# Mutating an antibody Fv against a bacterial aldoketomutase

Target aldoketomutase: MTASLQRRRSRIVAMQAKLAHTMIRVRDLDASIAFYTGFLGLKETRRAHFGEECTLVFLADASEQHYIELTCNHDGRDYELGDQFGHLAFTVEDLDAVIAEVEDKGWWYRGNRPESSSRYIFVKDPDGYDIEILQAK

Starting Fv: VH: QVQLVQSGAEVKKPGASVKVSCKASGYGFTGKDIHWVRQAPGQRLEWMGDIDPDRGLEGYNQKFKGRVTITRDTSASTAYMELSSLRSEDTAVYYCARSDFVYLDSWGQGTLVTVSS VL: DIVMTQSPLSLPVTPGEPASISCRSRQSLKNPFGAYYTAWYLQKPGQSPQLLIYKLSNRASGVPDRFSGSGSGTDFTLKISRVEAEDVGVYYCFQARGQSVTFGGGTKLEIK

Backbone model:
């Protein structure tokens, strides 16, 4: 190997990235905040306003390892979710308590099949995003 | 374009079962839920249940408790509804419908099931 | 199940005149997050139902702007600003707040 070929053979260094946030667009910011903070127990960590055009709200659990950015455009536009993006998932300490709350309030959910070794349900957020809720280990 | 094509009319005796098929085309079958809704002659629409075709998760109207089974075959882009222990009051047109979120935005043509003794 | 009561049951209308159809639920249809999962369907004679209005007030694709939906709490209204002959059929309100879906009893719109 010549010195020139050795320089060309430099190894690809793995990135040291951290997942910072996932942005979703929402139609009704107050409804989405009530869902993610009131039901899922996330907290609002910051908020930004871009004039009258849009509002951004950042949500996280207590660890603040990852954020959900809610982006609300104020121009009345609508959205199509499509079928390629799947869902967001959250773990909870007591899935049975979550299911009891969901049932008591008459909310839509699916899953929690008695034959499954994995414990989970799906709900929908105010915009119809699929939300998986799993039993924490 | 979205199409839901159902199997043909059925005549059944009380106590029998019926299985209605619903073949979807024009969209990604696993991306949208399929619902089953029936309508007895001159009566209102009655929701029977639904299925998430991707995950195979179904939900049912308690009125039909244990008599209705909703399934799908993803390779055939087809949903099925089976109603057992048929009674004369189960005579109705049975519809499949696709939902976007929870809203039934495309409907099959309907399948008449007649239950007579 | 959430009971949905429609009025009137029969609605004869002169072409060109407005129409209003009411739907009432026994309990609020506002979910805990402030949204209404309500809709309106039209079933024309001999046809399958078709979606007119979703999420309280949004018109489905291809639905003329003479159709509008509104409401809150327990009271919901479909309005047709100018009835046309093609609007005849049975109108159903719809809710999907909970584990099950329910339809109203229907309102038959007729041209007189």
């Amino acid at each position: 190997m010549t010195a020139s070929l050795q320089r060309r053979r430099s190894r690809i260094v793995a990135m040291q990235a951290k997942l910072a946030h996932t942005m979703i667009r929402v139609r009704d910011l107050d409804a989405s905040i009530a869902f993610y903070t009131g039901f899922l127990g996330l907290k609002e960590t910051r908020r930004a306003h871009f004039g009258e055009e849009c509002t951004l709200v950042f949500l996280a659990d207590a660890s603040e390892q990852h954020y959900i950015e809610l982006t609300c455009n104020h121009d009345g536009r609508d959205y199509e979710l499509g079928d390629q993006f799947g869902h967001l998932a959250f773990t909870v300490e007591d899935l049975d308590a979550v299911i009891a709350e969901v049932e008591d309030k008459g909310w839509w959910y699916r899953g929690n099949r008695p034959e499954s070794s994995s414990r989970y349900i799906f709900v929908k957020d105010p915009d119809g995003y699929d939300i998986e809720i799993l039993q924490a280990k | 374009q979205v199409q839901l094509v159902q199997s043909g009319a059925e005549v059944k005796k009380p106590g029998a079962s019926v299985k209605v098929s619903c073949k979807a085309s024009g969209y990604g079958f696993t991306g949208k839920d399929i619902h089953w809704v029936r309508q007895a002659p001159g009566q209102r629409l009655e929701w029977m249940g639904d299925i998430d075709p991707d995950r195979g998760l179904e939900g049912y109207n308690q009125k039909f408790k244990g008599r209705v089974t909703i399934t799908r075959d993803t390779s055939a882009s087809t949903a099925y509804m089976e109603l057992s222990s048929l009674r004369s009051e189960d005579t109705a047109v049975y519809y499949c419908a696709r939902s976007d979120f929870v809203y039934l935005d495309s409907w099959g043509q309907g399948t008449l099931v007649t239950v007579s003794s | 199940d959430i009971v949905m009561t429609q009025s009137p049951l029969s609605l004869p209308v002169t072409p060109g005149e407005p129409a209003s159809i009411s739907c009432r639920s026994r309990q609020s249809l506002k979910n805990p997050f402030g949204a209404y999962y309500t809709a309106w369907y039209l079933q024309k004679p001999g046809q399958s139902p078709q979606l007119l209005i979703y999420k309280l007030s949004n018109r489905a694709s291809g639905v003329p702007d003479r159709f509008s939906g509104s409401g809150s709490g327990t009271d919901f209204t479909l309005k047709i600003s100018r009835v046309e002959a093609e609007d005849v059929g049975v109108y159903y309100c719809f809710q999907a707040r909970g584990q099950s879906v329910t339809f109203g009893g229907g309102t038959k719109l007729e041209i007189k």

The site combined basic target residues (Arg110, Arg113, Lys124) with aromatic ones (Phe35, Trp107, Trp108, Phe122) and the acidic Asp130. All structures and binding effects here came from computation, not measurement.

Binder residues are marked VH or VL, unmarked residues belong to the target, and each chain is numbered sequentially. Every candidate was built on the template, the best design so far, beginning with the starting Fv.

## VH Glu58Leu, VH Phe101Tyr and VL Phe33Leu

VH Glu58 formed a salt bridge with Arg113, VH Phe101 lay against Lys124 and Gly128, and VL Phe33 nestled among Ala34, Phe35, Phe39 and Trp107. Following these mutations, the complex showed impaired predicted binding, and the template stood. No reliable pose emerged, so the cause could not be located.

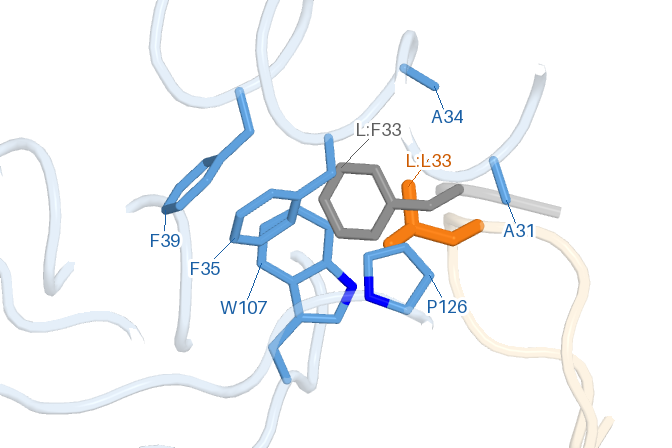
VL Phe33Leu near Phe35, Phe39 and Trp107, with the old side chain gray, the new one orange and target residues blue. Only one of the repeated predictions is pictured each time, with dashes for its possible hydrogen bonds; some don't hold up in repeat predictions, and the text doesn't count them.

## VH Phe101Lys, VL Gly34Lys and VL Arg97Thr

VH Phe101 touched Lys124 and Gly128, VL Gly34 had no lasting partner, and VL Arg97 hydrogen-bonded to the Lys105 backbone. Introducing the mutations brought a decline in predicted binding, and they were dropped. The pose was uncertain, although a lysine beside Lys124 might have been repelled.

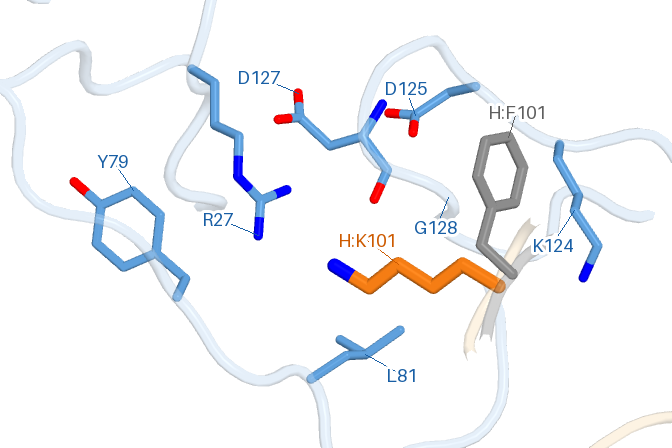
VH Phe101Lys, overlaid on the template's pose, near Lys124, Asp125 and Gly128.

## VH Glu58Tyr, VL Arg97Gln and VL Gln99Tyr

VH Glu58 paired with Arg113, VL Arg97 bonded to the Lys105 backbone, and VL Gln99 rested on Tyr109 while hydrogen-bonding to Arg110. This candidate gave a loss in predicted affinity and was discarded. It could not be placed with confidence; replacing several polar partners at once may have been costly.

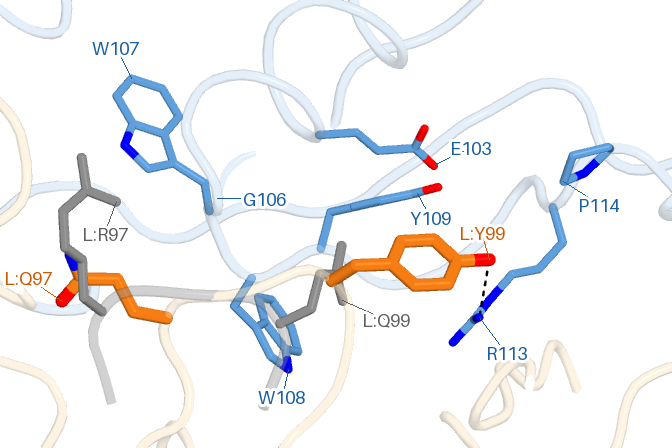
VL Gln99Tyr and VL Arg97Gln near Gly106, Trp107, Trp108 and Tyr109.

## VL Tyr37Gln

VL Tyr37 only grazed Pro126. Against the target, the glutamine form was predicted to perform worse than the template, which was retained. Its pose was unresolved, and so faint an original contact did not explain the decline.

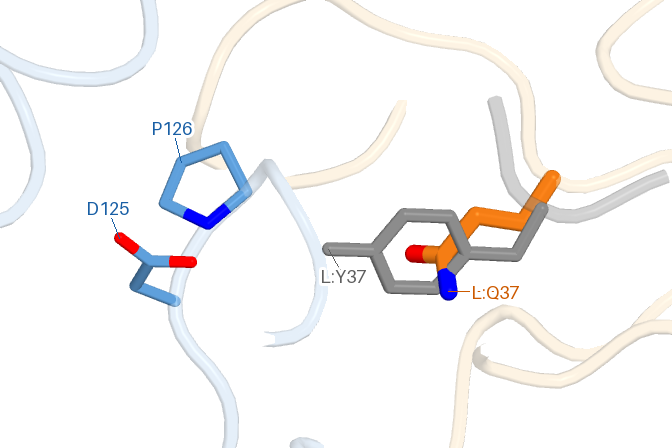
VL Tyr37Gln beside Asp125 and Pro126.

## VL Phe33Leu

VL Phe33, the CDR-L1 ring lying against Ala34, Phe35, Phe39 and Trp107, was now mutated alone. With leucine in place, modelled engagement of the target was worse than the template's, and the mutation was rejected. No dependable pose was found. Leucine is hydrophobic but lacks a broad, flat face, which this aromatic patch probably favored.

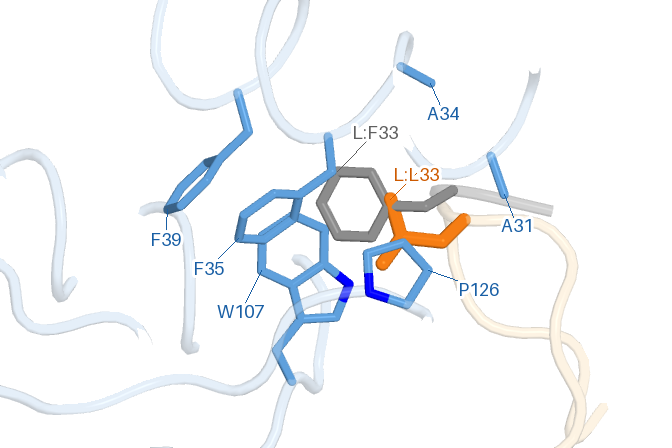
VL Phe33Leu among Ala34, Phe35, Phe39 and Trp107.

## VH Arg55Tyr

In CDR-H2, VH Arg55 hydrogen-bonded to His87, leaned on Phe122 and formed a salt bridge with Asp130. Following the mutation, computed binding was impaired, so arginine stayed. The new geometry was uncertain, but a neutral tyrosine could not replace the charge pairing, a plausible cause.

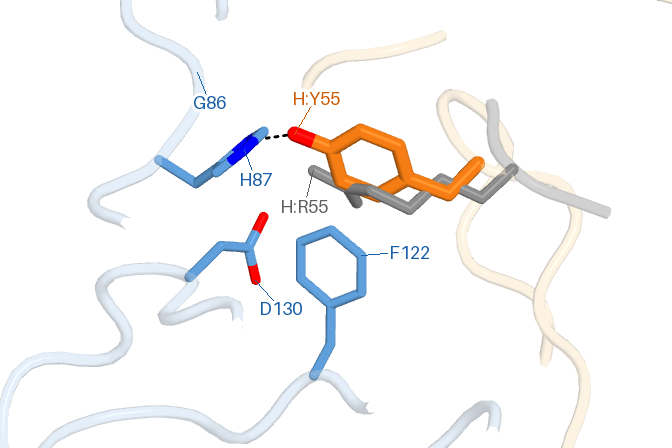
VH Arg55Tyr near His87, Phe122 and Asp130.

## VH Leu57Phe, VH Phe101Trp and VL Phe33Leu

VH Leu57 fitted against Arg110, Gly111, Arg113 and Phe122, VH Phe101 met Lys124 and Gly128, and VL Phe33 occupied the aromatic patch. Introducing this set lowered predicted binding, leaving the template unchanged. No trustworthy pose resulted. Because VL Phe33Leu was unfavorable alone, the larger VH side chains could not be judged.

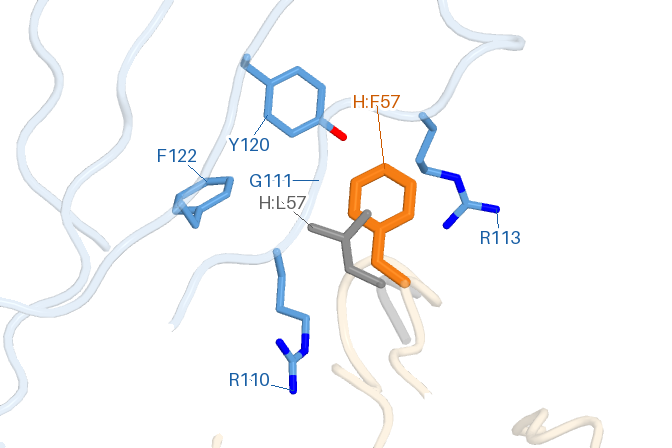
VH Leu57Phe, overlaid on the template's pose, near Arg110, Arg113 and Phe122.

## VL Pro32Val

VL Pro32 made only glancing contact with Lys105. The valine candidate showed a predicted affinity loss and was set aside. Its placement was unclear, and the contacts offered no explanation. Proline restricts the backbone, so it may have helped position the neighboring VL Phe33.

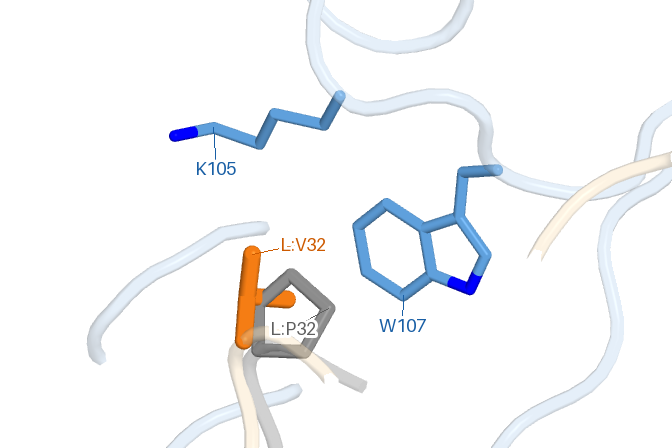
VL Pro32Val beside Lys105 and Trp107.

## VH Asp33Tyr, VH Glu58Leu and VL Gly34Ile

VH Asp33 in CDR-H1 brushed Trp108, VH Glu58 held its salt bridge to Arg113, and VL Gly34 made no consistent contact. Against the target, this form was predicted to perform far better than the template, and it became the new template.

VH Tyr33 lay against Trp108 and Arg110, VL Ile34 met Pro126, and VH Leu58 just reached Arg110. VL Arg97 gained contact with Gly106, while Arg113 lost both the salt bridge and a hydrogen bond to the VH Gly56 backbone. Added packing probably outweighed those losses, though no single mutation could be credited.

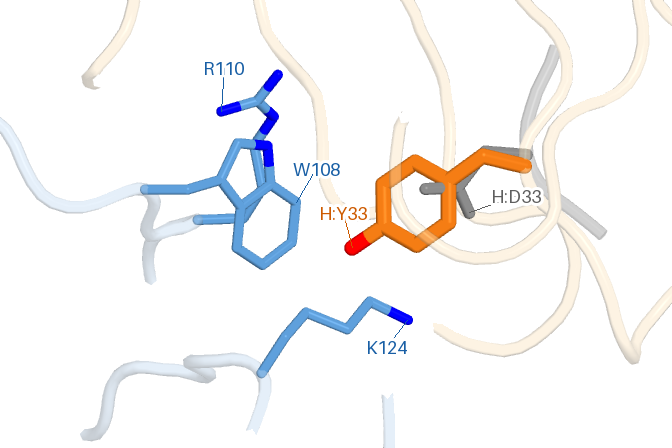
VH Asp33Tyr near Trp108, Arg110 and Lys124.

## VH Tyr33Asp, VH Leu57Tyr and VH Gly59Glu

VH Tyr33 covered Trp108 and Arg110, VH Leu57 contacted Arg110, Gly111, Tyr120 and Phe122, and VH Gly59 skimmed Arg110. With these mutations in place, predicted engagement was far worse, and the template was kept. No pose was convincing. Losing the ring at VH 33, crowding CDR-H2, or both could have been responsible.

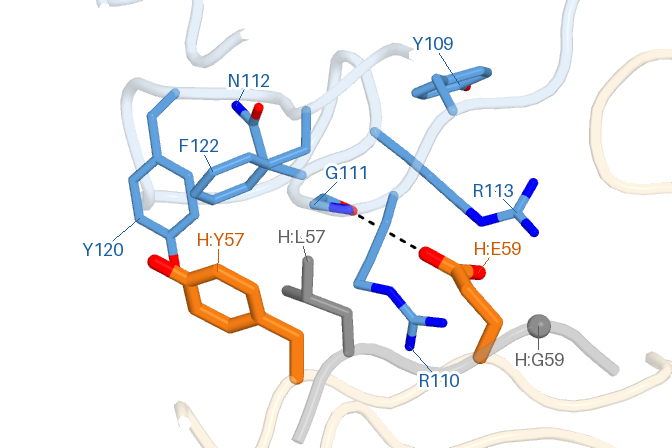
VH Leu57Tyr and VH Gly59Glu near Arg110, Gly111, Tyr120 and Phe122.

## VH Gly56Asp

In this template, VH Gly56 had no stable contact with the target. Following its mutation to aspartate, the complex showed improved predicted binding, and this candidate became the template.

VH Asp56 lay against Arg113 and formed a salt bridge with it. Arg113 also gained contact with VH Leu58 and a hydrogen bond to the backbone of framework residue VH Ile70, while the VH Leu58 and Gly111 backbones bonded to each other. VH Tyr33 lost its packing with Arg110, as did VL Ile34 with Pro126. The carboxylate likely anchored Arg113 and settled CDR-H2 against that target loop.

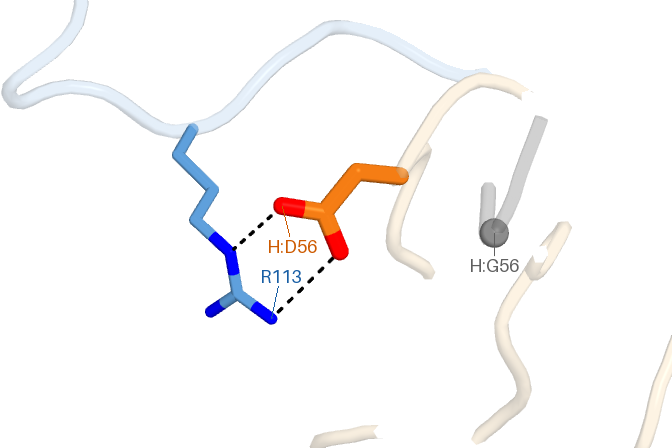
VH Gly56Asp beside Arg113.

## VH Ile51Trp, VH Arg55Tyr and VL Gly98Ile

VH Ile51 grazed Arg113, VH Arg55 engaged His87, Phe122 and Asp130, and VL Gly98 shared a backbone-to-backbone hydrogen bond with Gly106. This candidate gave a large loss in predicted affinity and was dropped.

The binder shifted: VH Trp51 still only grazed Arg113, VH Tyr55 scarcely reached Tyr120, and VL Ile98 sat against Lys124, Asp125 and Pro126. VL Gln99 lost its hydrogen bond to Arg110. The new packing apparently could not repay the lost polar bonds.

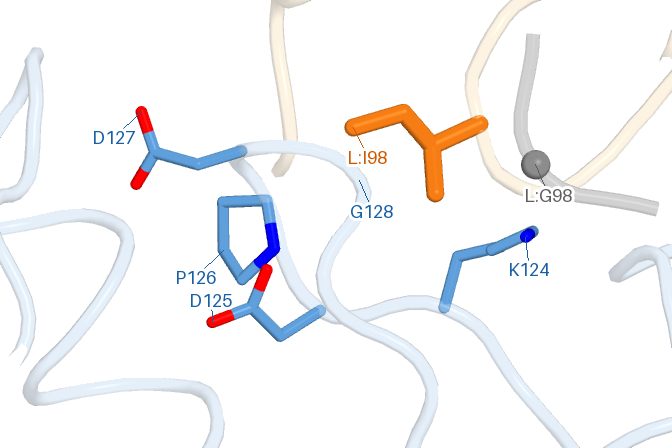
VL Gly98Ile near Lys124, Asp125 and Pro126, with the template overlaid on the new pose.

## VH Phe101Tyr

In CDR-H3, VH Phe101 now rested on Trp108 and Lys124. Against the target, the tyrosine form was computed to perform worse than the template, so phenylalanine stayed. Tyrosine kept both partners, but the hydrogen bond between VL Gln99 and Arg110 disappeared. The local contacts did not explain the decline; the added hydroxyl may have subtly disturbed the wider interface.

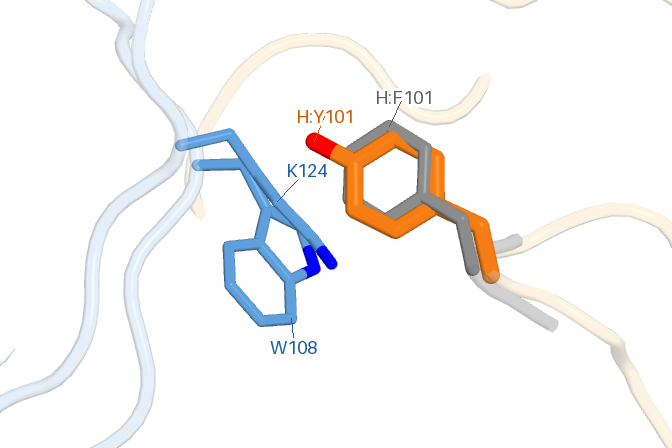
VH Phe101Tyr beside Trp108 and Lys124.

## VH Leu57Arg, VH Leu58Gln and VL Phe33Ile

VH Leu57 contacted Arg110, Gly111, Asn112, Tyr120 and Phe122; VH Leu58 bonded to Gly111 and touched Arg113; VL Phe33 met Phe35, Trp107, Asp125 and Pro126. With the mutations in place, modelled engagement was far worse, and the template stood.

In a shifted pose, VH Arg57 only hydrogen-bonded to Tyr120, VH Gln58 brushed Arg113, and VL Ile33 kept its partners except Asp125. New contacts appeared, including VH Val102 with Trp108, but the salt bridge from VH Arg55 to Asp130 was among those lost. Positive charge near Arg110 and Arg113 may have displaced CDR-H2, though this was not isolated.

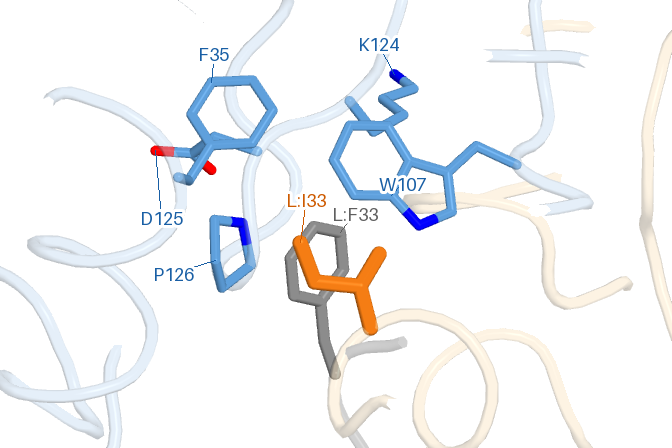
VL Phe33Ile near Phe35, Trp107, Asp125 and Pro126.

## VH Arg55His, VH Asp56Ser and VH Leu57Tyr

VH Arg55 paired with Asp130, VH Asp56 paired with Arg113, and VH Leu57 lay between the Arg110 loop and the Tyr120 and Phe122 rings. Introducing these mutations produced a steep decline in predicted binding, and none was kept.

The binder moved, leaving VH His55 and VH Ser56 in marginal contact with Arg113, and VH Tyr57 against Arg113, Tyr120 and Phe122. The backbone bonds of VH Leu58 and VH Ile70 vanished, and Trp108 exchanged VH Phe101 for VH Val102 and VL Tyr37. Removing both salt bridges probably contributed.

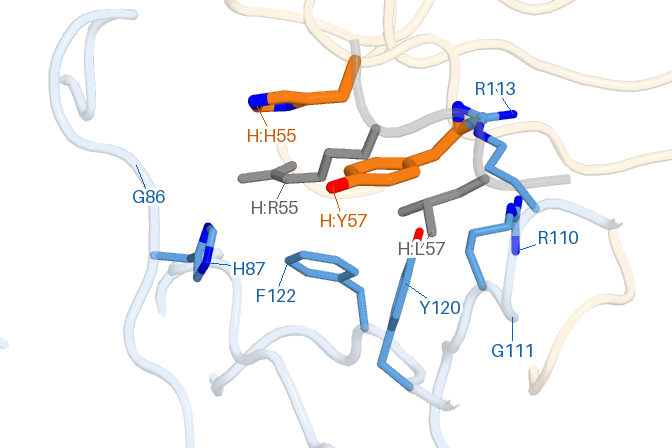
VH Leu57Tyr and VH Arg55His near His87, Arg113, Tyr120 and Phe122.

## The final design and what the target favored

The best design carried VH Asp33Tyr, VH Gly56Asp, VH Glu58Leu and VL Gly34Ile. It was predicted to bind far better than the start, with moderate confidence in its interface.

Final Fv: VH: QVQLVQSGAEVKKPGASVKVSCKASGYGFTGKYIHWVRQAPGQRLEWMGDIDPDRDLLGYNQKFKGRVTITRDTSASTAYMELSSLRSEDTAVYYCARSDFVYLDSWGQGTLVTVSS VL: DIVMTQSPLSLPVTPGEPASISCRSRQSLKNPFIAYYTAWYLQKPGQSPQLLIYKLSNRASGVPDRFSGSGSGTDFTLKISRVEAEDVGVYYCFQARGQSVTFGGGTKLEIK

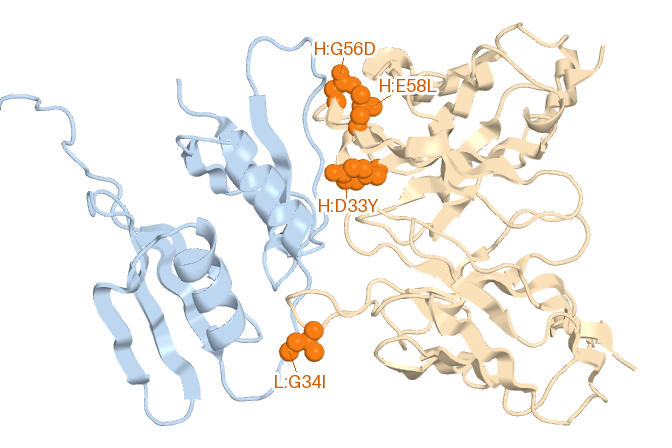
The final complex, with the target pale blue, the binder pale orange and side chains that differ from the start as orange spheres.

The predictions favored complementary charges in CDR-H2: VH Asp50 for Arg110, VH Arg55 for Asp130 and VH Asp56 for Arg113. Alongside them, aliphatic VH Leu57 fitted against Tyr120 and Phe122, and the VH Leu58 backbone bonded to Gly111. In CDR-L3, the VL Gly98 backbone bonded to Gly106, and polar VL Gln99 to Tyr109 and Arg110.

They also favored rings against the target's aromatic residues: phenylalanine at VL 33 for Phe35 and Trp107, and phenylalanine at VH 101 for Trp108. Tyrosine at VH 33 met Trp108 too, although it was only tested in combination.

The predictions argued against leucine at VL 33, tyrosine at VH 55 or VH 101 and, less directly, bulky or positive residues at VH 57. Even the lightly touching VL Pro32 and VL Tyr37 were preferred to their replacements, so sparse contact did not mean that a position was free to change.